Substitutions in a minibinder against a Chloroflexota 2'-5' RNA ligase family protein

A loop proline, flanked in sequence by a leucine and a tryptophan, was the landmark of the binding site on this 2'-5' RNA ligase family protein from Chloroflexota. The binder was a 67-residue minibinder. All structures and binding outcomes here were computed, and none was measured.

Target: MFELTTSVVIAAPHEVQAIAVPIMRQYAMVNLVRFRPHITLMFPFVPFAELEAACETLYRLCNTIPPFDVTLNGYGEFPGVIYMKPANPAPIQAVFQRIFSTFPDYPPYEGQFGPDLEPHMTVASFDTLVEQPVVALPNYAPITFRVDRLHLWYGVRDADLPWLTYDVIPLRG

Starting design: MDIEYPRKTVSKDEFDELLDEYEGYYIGISPEKLEDLYEEPGEAVIAFWDLDDDDGEYEAFIVTVTD

This is the structural model for those sequences.
């Protein structure tokens, strides 16, 4: 029996999904079974048993964070991952720091910096132990969207099962 | 603790109707698993979400196809 885990994310709006989802169907269908296109802010976040209280705290925090724009332009890569790249990661990183300052007992990946601290929206995922296939990704025009809310998701870690939304929390700063 | 997804038990014809009910939604199942459900009785966890709704939530079900 796997334990439930949680995350705080920026979910892609429909115009970004129109670009990302067709790519993910070809190159990241396992990811798409679990969740829609997103940029992770915190994972793992709090244990599920603490989620209700954490959600209340996030509402108060997000009341002090103004909405901001994200522009996706081109692709970046990590081993086994190709992603739609935020052109300016700084606003996203600032929100991450606000959440981490509020929840210091839950540093992502035990406090080490990892790929999730470089903001990214994954569209292709490959097993690094297998030769990576030739990937044909479409060009897309730079696309800007407003981030005016965060999504709080929960799911079974390390399983190919859909994650669910606990709440959607507006940025009202 | 586990997520308890609602269950839908359907015949193949009812499965077609289920997919039609979610017309306009994205259906989160691989094409291979979808084909398998049509070939033999079986089940899968399927997520549905509205790609045109920025706040669209995953609606996830255990779908059992019986015939």
């Amino acid at each position: 029996m796997f334990e439930l885990t949680t995350s705080v994310v920026i979910a892609a709006p429909h115009e970004v999904q129109a670009i990302a989802v067709p790519i993910m169907r070809q190159y990241a269908m396992v990811n798409l079974v679990r969740f829609r296109p997103h940029i992770t802010l915190m994972f793992p976040f709090v244990p599920f048993a603490e989620l209700e209280a954490a959600c209340e705290t996030l509402y108060r925090l997000c009341n002090t964070i103004p909405p901001f724009d994200v522009t996706l332009n081109g692709y970046g890569e990590f081993p086994g991952v190709i992603y739609m790249k935020p052109a300016n990661p700084a606003p996203i990183q600032a929100v991450f720091q606000r959440i981490f300052s509020t929840f210091p007992d839950y540093p992502p990946y035990e406090g080490q910096f990892g790929p999730d601290l470089e903001p990214h929206m994954t569209v292709a995922s490959f097993d690094t132990l297998v030769e990576q296939p030739v990937v044909a990704l479409p060009n897309y025009a730079p696309i800007t969207f407003r981030v005016d809310r965060l999504h709080l998701w929960y799911g079974v870690r390390d399983a190919d099962l859909p994650w669910l939304t606990y709440d959607v929390i507006p940025l009202r700063g | 603790m586990d997520i308890e997804y609602p269950r839908k038990t359907v015949s193949k014809d009812e499965f077609d109707e289920l997919l039609d009910e979610y017309e306009g939604y994205y259906i989160g199942i691989s094409p291979e698993k979808l084909e398998d459900l049509y070939e033999e009785p079986g089940e899968a966890v399927i997520a549905f979400w509205d790609l045109d709704d920025d706040d669209g939530e995953y609606e996830a079900f255990i779908v059992t196809v019986t015939d």

That proline, the target's Pro162, sat against binder residues Tyr5, Val45, Ala47, Tyr58 and Ala60. Each design below made one substitution in the parent sequence, meaning the best binder up to that point.

After Ser30→Pro, predicted binding was on par with the parent sequence. The loop serine had only brushed the target's Met29, while proline packed against its Val33. The new hydrophobic contact brought no clear benefit, so serine stayed.

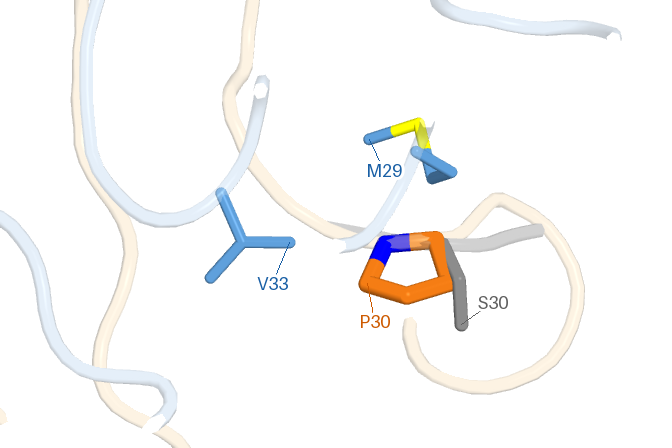
Ser30→Pro near target Met29 and Val33, with the old side chain gray, the new one orange and target residues blue. Here and below, any dashes link polar atoms that lie close in one sampled model; only those that persist from model to model count as bonds in the text.

For Ile29→Glu, the computed verdict was an impaired binder. Isoleucine, in the same loop, had grazed the target's Met29. The variant could not be placed confidently, so any explanation is tentative, but a charged group may fit this spot less well than a branched hydrocarbon.

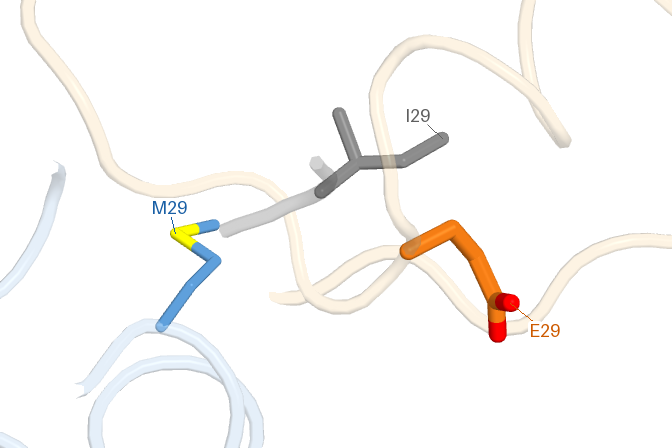
Ile29→Glu beside target Met29.

With Tyr26→Pro, the binder was predicted to underperform the parent sequence. This tyrosine, on the binder's second strand, had packed against the target's helical residues Val21 and Leu32. No reliable pose emerged. Proline removes both the aromatic ring and a backbone NH that strands use for pairing, and either loss could matter.

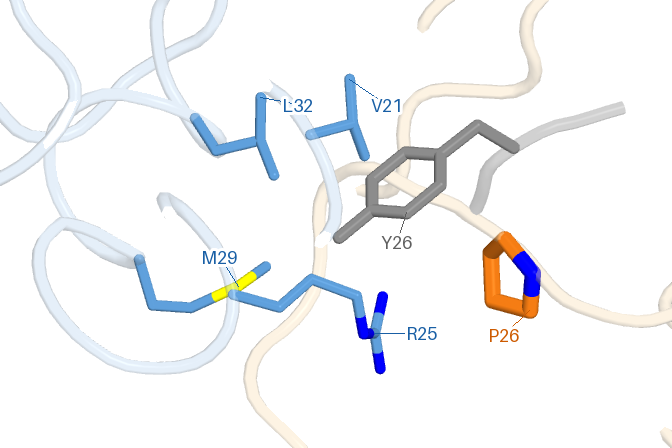
Tyr26→Pro laid onto the earlier pose, with target Val21, Arg25, Met29 and Leu32.

Tyr26→Ile was expected to weaken the complex, and its pose was also uncertain. Isoleucine is hydrophobic and comfortable in strands, so backbone disruption seems unlikely to explain both results. The shared loss was the long, flat ring that reached the target's Val21 and Leu32.

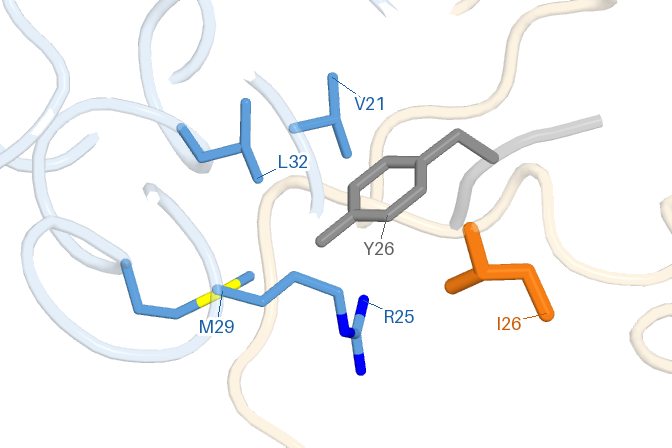
Tyr26→Ile laid onto the earlier pose, with target Val21, Arg25, Met29 and Leu32.

Modelled binding deteriorated after Ile3→Ala. Near the binder's N-terminus, isoleucine had nestled against the target's Leu4, Tyr154, Gly155, Val156 and Leu164. The variant had no dependable pose, but a methyl group presumably covers too little of this nonpolar patch.

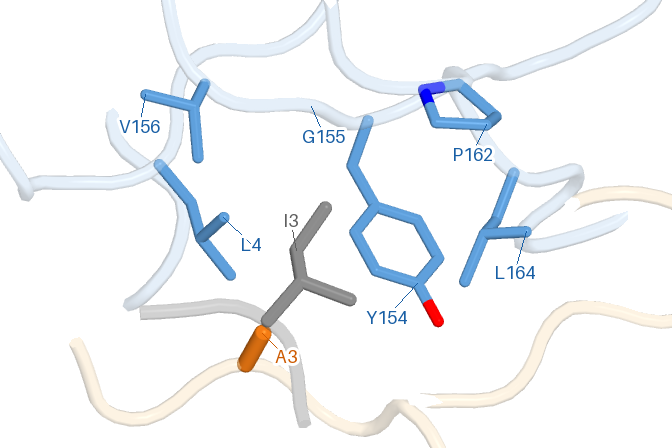
Ile3→Ala with target Leu4, Tyr154, Gly155, Val156, Pro162 and Leu164.

After Tyr58→Gln, predicted binding was better than that of the parent sequence. The loop tyrosine had hydrogen-bonded to the target backbone at Leu32, Phe35 and Arg36, and packed on Arg34, Phe35 and Pro162. Glutamine packed on the target's Phe35 and Trp153 and bonded to the backbone of Arg36 and Trp163, while its own backbone bonded to Thr165. Binder Trp49 also gained a hydrogen bond to target Gln17. A flexible amide that both donates and accepts hydrogen bonds may suit these exposed backbone groups better than a rigid ring. Gln58 was carried forward.

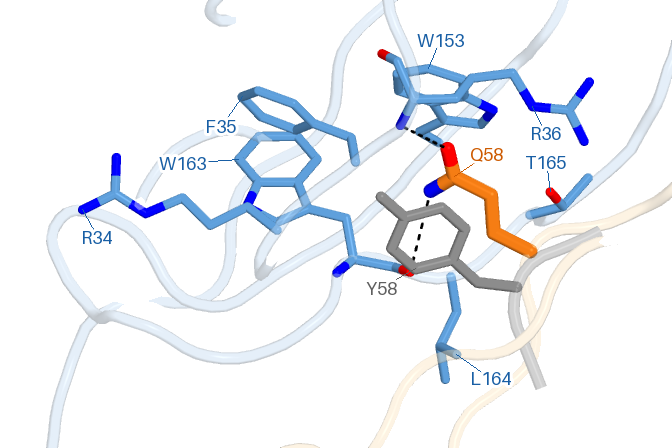
Tyr58→Gln with target Arg34, Phe35, Arg36, Trp153, Trp163, Leu164 and Thr165.

The computed verdict on Tyr25→Val was an impaired binder. Tyrosine, on the second strand, had made no lasting target contact, and valine only skimmed the target's Arg25. Binder Trp49 lost its packing on target Phe35, hinting that the ring supported the interface indirectly.

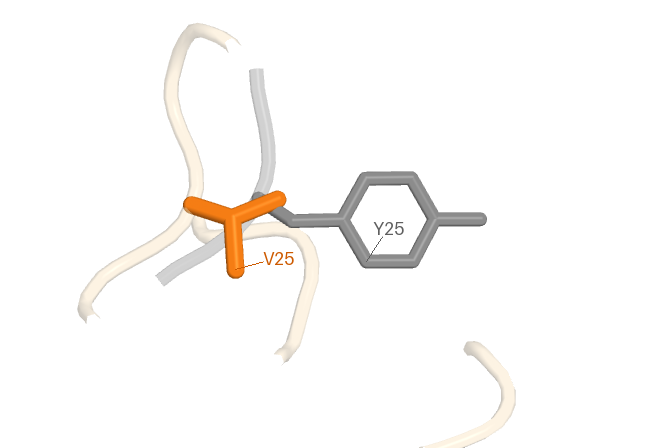
Tyr25→Val, with no target residue close enough to draw.

The Ile29→Tyr design was predicted to underperform the parent sequence. The light touch on target Met29 disappeared with nothing steady in its place, and binder Val45 no longer packed on target Leu161. Since glutamate also fared worse here, isoleucine's compact, nonpolar shape may help organize the loop.

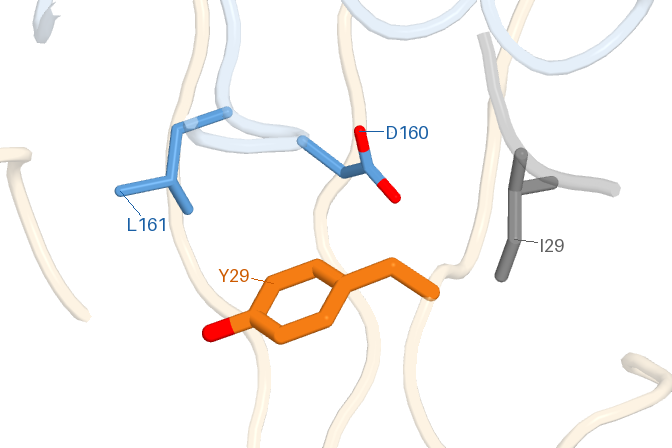
Ile29→Tyr, with the old binder laid onto the new pose, and target Asp160 and Leu161.

Ile3→Lys was expected to weaken the complex greatly. Isoleucine had still been covering the target's Leu4, Tyr154, Gly155 and Val156, and the lysine variant could not be positioned with confidence. Burying a charge there would be costly. Taken with alanine, this suggested that the patch needs both bulk and hydrophobicity.

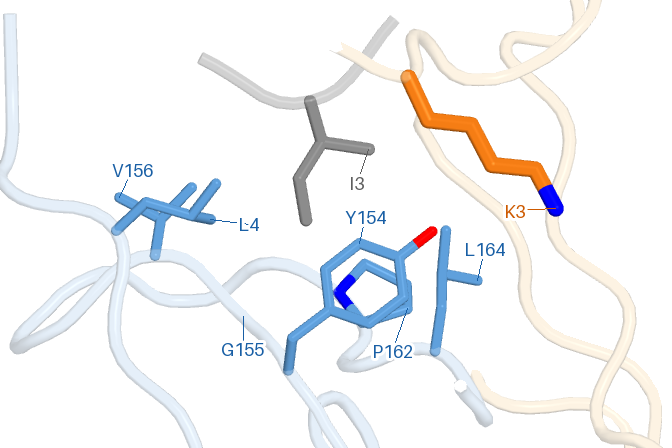
Ile3→Lys laid onto the earlier pose, with target Leu4, Tyr154, Gly155, Val156, Pro162 and Leu164.

Modelled binding deteriorated after Pro31→Leu. Proline, in the binder's second helix, had rested on the target's Met29, whereas leucine found no stable partner. Binder Met1 also left target Leu4, and the bond between binder Trp49 and target Gln17 went. Proline often suits the start of a helix, and its rigidity may have held this segment in place.

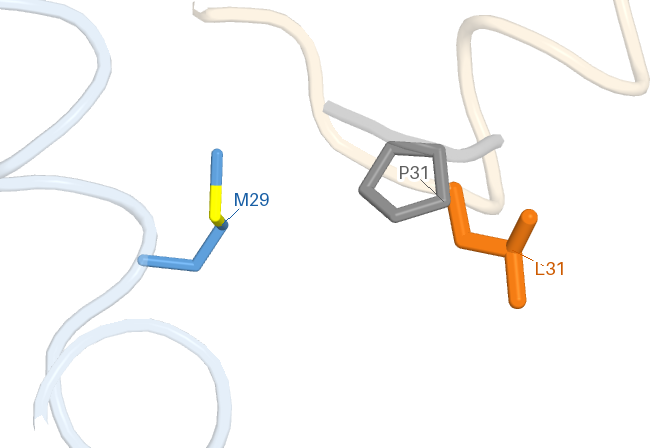
Pro31→Leu beside target Met29.

After Asp54→Ile, predicted binding was worse than that of the parent sequence. The loop aspartate had packed on the target's Pro13 and hydrogen-bonded to the side chain and backbone of His14, despite the like charge of Glu15 nearby. Isoleucine packed on the target's Ala11, Ala12, Pro13, Arg36 and His151, and bonded to His151 through its backbone.

The surrounding contacts shifted too. Binder Trp49 gained packing on target Arg34, and the backbones of binder Asp50 and Leu51 bonded to target Arg36 and His14, respectively. However, binder Trp49, Gly56 and Glu57 lost their respective contacts with target Gln17, Arg36 and Thr165. Broader packing apparently did not repay the loss of the original polar arrangement.

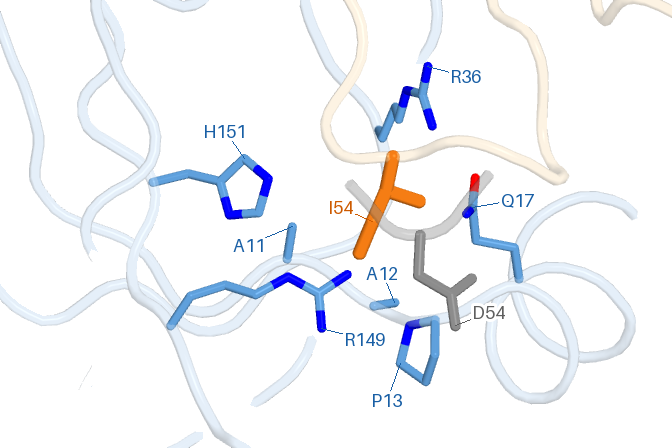
Asp54→Ile with target Ala11, Ala12, Pro13, Gln17, Arg36, Arg149 and His151.

For Leu51→Lys, the computed verdict was a greatly improved binder. Leucine's backbone had hydrogen-bonded to the target's Gln17, while lysine, in this loop, merely brushed His14 and Gln17. Binder Tyr26 traded packing on target Arg25 and Leu32 for Gln17, binder Ile27 gained a backbone bond to target Arg25, and binder Trp49 left target Phe35. Lysine's own contacts did not explain the gain. Its positive charge may have steadied a very acidic binder loop and allowed the neighboring strand to settle differently. Lys51 joined Gln58 in the parent sequence.

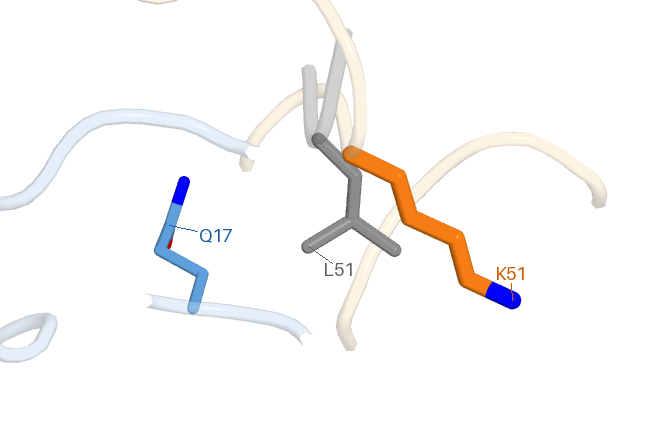
Leu51→Lys beside target Gln17.

Tried on this new background, Tyr25→Val was predicted to underperform the parent sequence by a wide margin. Neither residue touched the target steadily. Binder Gln58 even regained its packing on target Phe35 and its backbone-directed bonds to Arg36 and Thr165, so the contacts did not account for the drop. Both valine results were consistent with a role for tyrosine in the binder's fold.

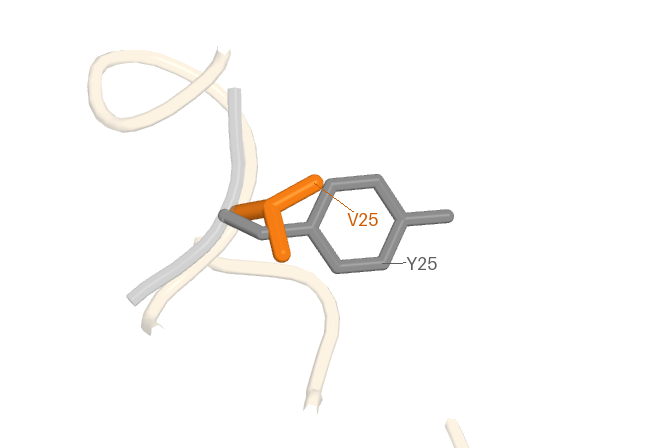
Tyr25→Val in the Lys51 background, with no target residue near enough to show.

Gly28→Ala was expected to weaken the complex severely. At this second-strand position, both residues lightly touched the target's Met29, Leu32 and Val33. Binder Met1 gained packing on target Phe48, but binder Glu57 lost target Thr165, and binder Gln58 lost a bond to the backbone of target Arg34. The added methyl may have crowded a close approach or restricted a backbone shape that glycine permits.

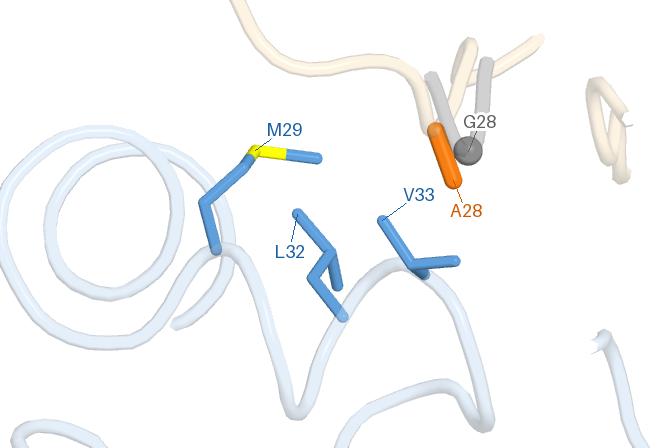
Gly28→Ala with target Met29, Leu32 and Val33.

Modelled binding deteriorated sharply after Glu23→Tyr. Neither side chain at this loop position made persistent contact with the target, leaving the result unexplained by the interface. An effect on the binder's own loop is possible.

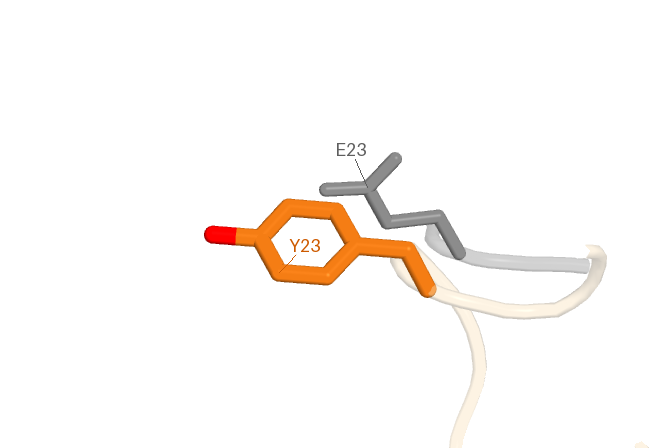
Glu23→Tyr, with no target residue in drawing range.

After Glu59→Gln, predicted binding was worse than that of the parent sequence. This fourth-strand position had no steady target partner before or after, and binder Met1 gained packing on target Phe48. Neither observation explained the decline, although the substitution preserved shape and so pointed toward a role for the charge.

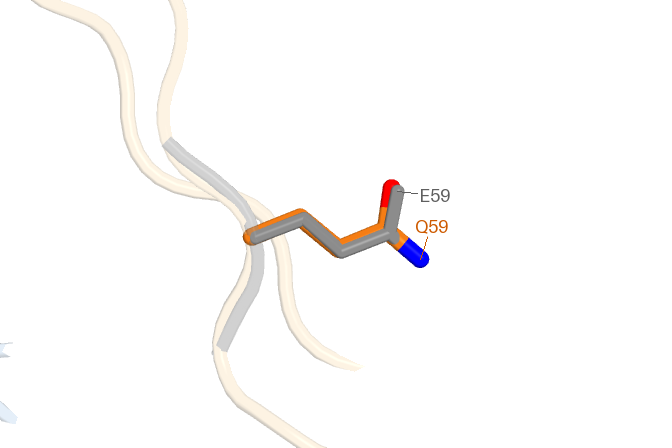
Glu59→Gln, with no target residue close enough to draw.

The computed verdict on Lys51→Ser was an impaired binder. Serine brushed the target's His14 and Gln17 just as lysine had. With leucine and serine both trailing lysine, the advantage plausibly came from its charge or long reach, and simply removing a hydrophobic group seemed insufficient.

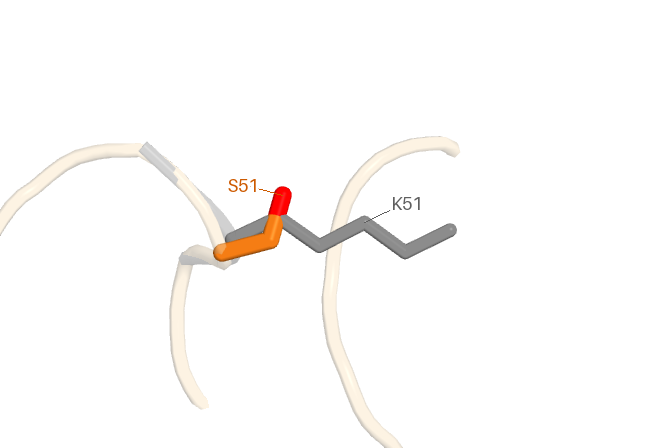
Lys51→Ser, with no target residue near enough to show.

With Asp50→Leu, the binder was predicted to underperform the parent sequence badly. Aspartate, on the third strand, had grazed the target's Gln17, and leucine made no lasting contact. So small a change at the interface hardly explained the loss. The carboxylate may instead have helped shape the following loop.

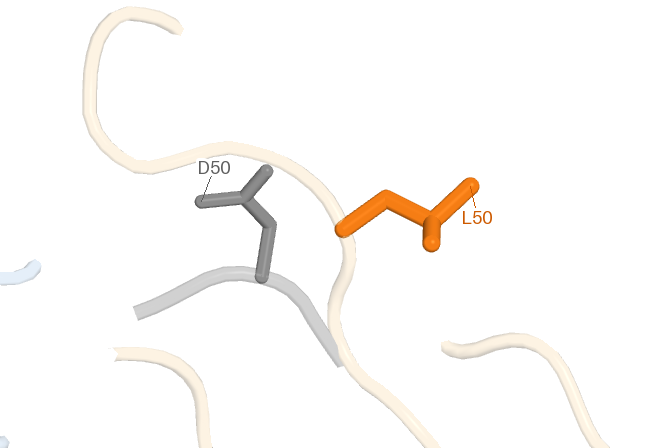
Asp50→Leu, with no target residue in drawing range.

The best design overall carried Tyr58→Gln and Leu51→Lys. It had a confidently modelled interface and was predicted to bind far better than the starting design.

Final design: MDIEYPRKTVSKDEFDELLDEYEGYYIGISPEKLEDLYEEPGEAVIAFWDKDDDDGEQEAFIVTVTD

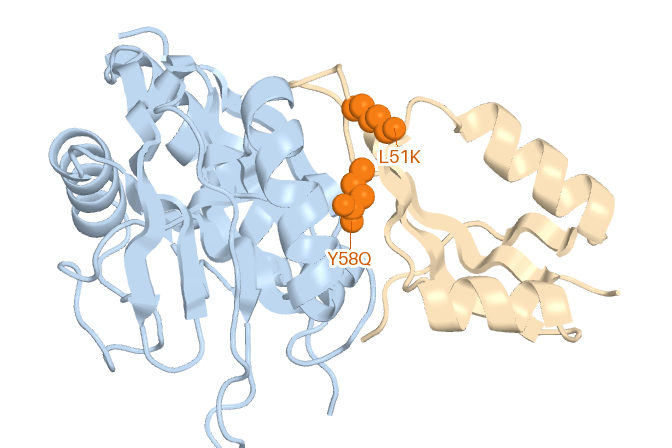
The final complex, with the target pale blue, the binder pale orange and the side chains that differ from the start as orange spheres.

For this target, the predictions favored a bulky hydrophobe at binder position 3, against target Leu4 and Tyr154 through Val156, and an aromatic at position 26, against target Gln17 and Val21. Binder Tyr5, Val45, Ala47 and Ala60 enclosed target Pro162, while binder Trp49 bonded to target Gln17 and packed on Leu32 and Arg36, though none of these binder residues was varied.

Among the polar contacts, the predictions favored an amide at position 58, which ended up bonding to the target backbone at Arg34 and Trp163, and aspartate at position 54, facing target His14. Binder Asp55, also never varied, formed a salt bridge with target Arg149, and the backbones of binder Ile27 and Ile29 bonded to target Arg25.

At the margins, the predictions favored lysine at 51 and keeping the binder's Glu23, Tyr25, Gly28, Ile29, Pro31, Asp50 and Glu59, while position 30 tolerated serine or proline. They argued against shrinking or charging position 3, enlarging position 28, swapping the acidic residues tested for hydrophobic ones, and assuming that a residue with little target contact is free to change.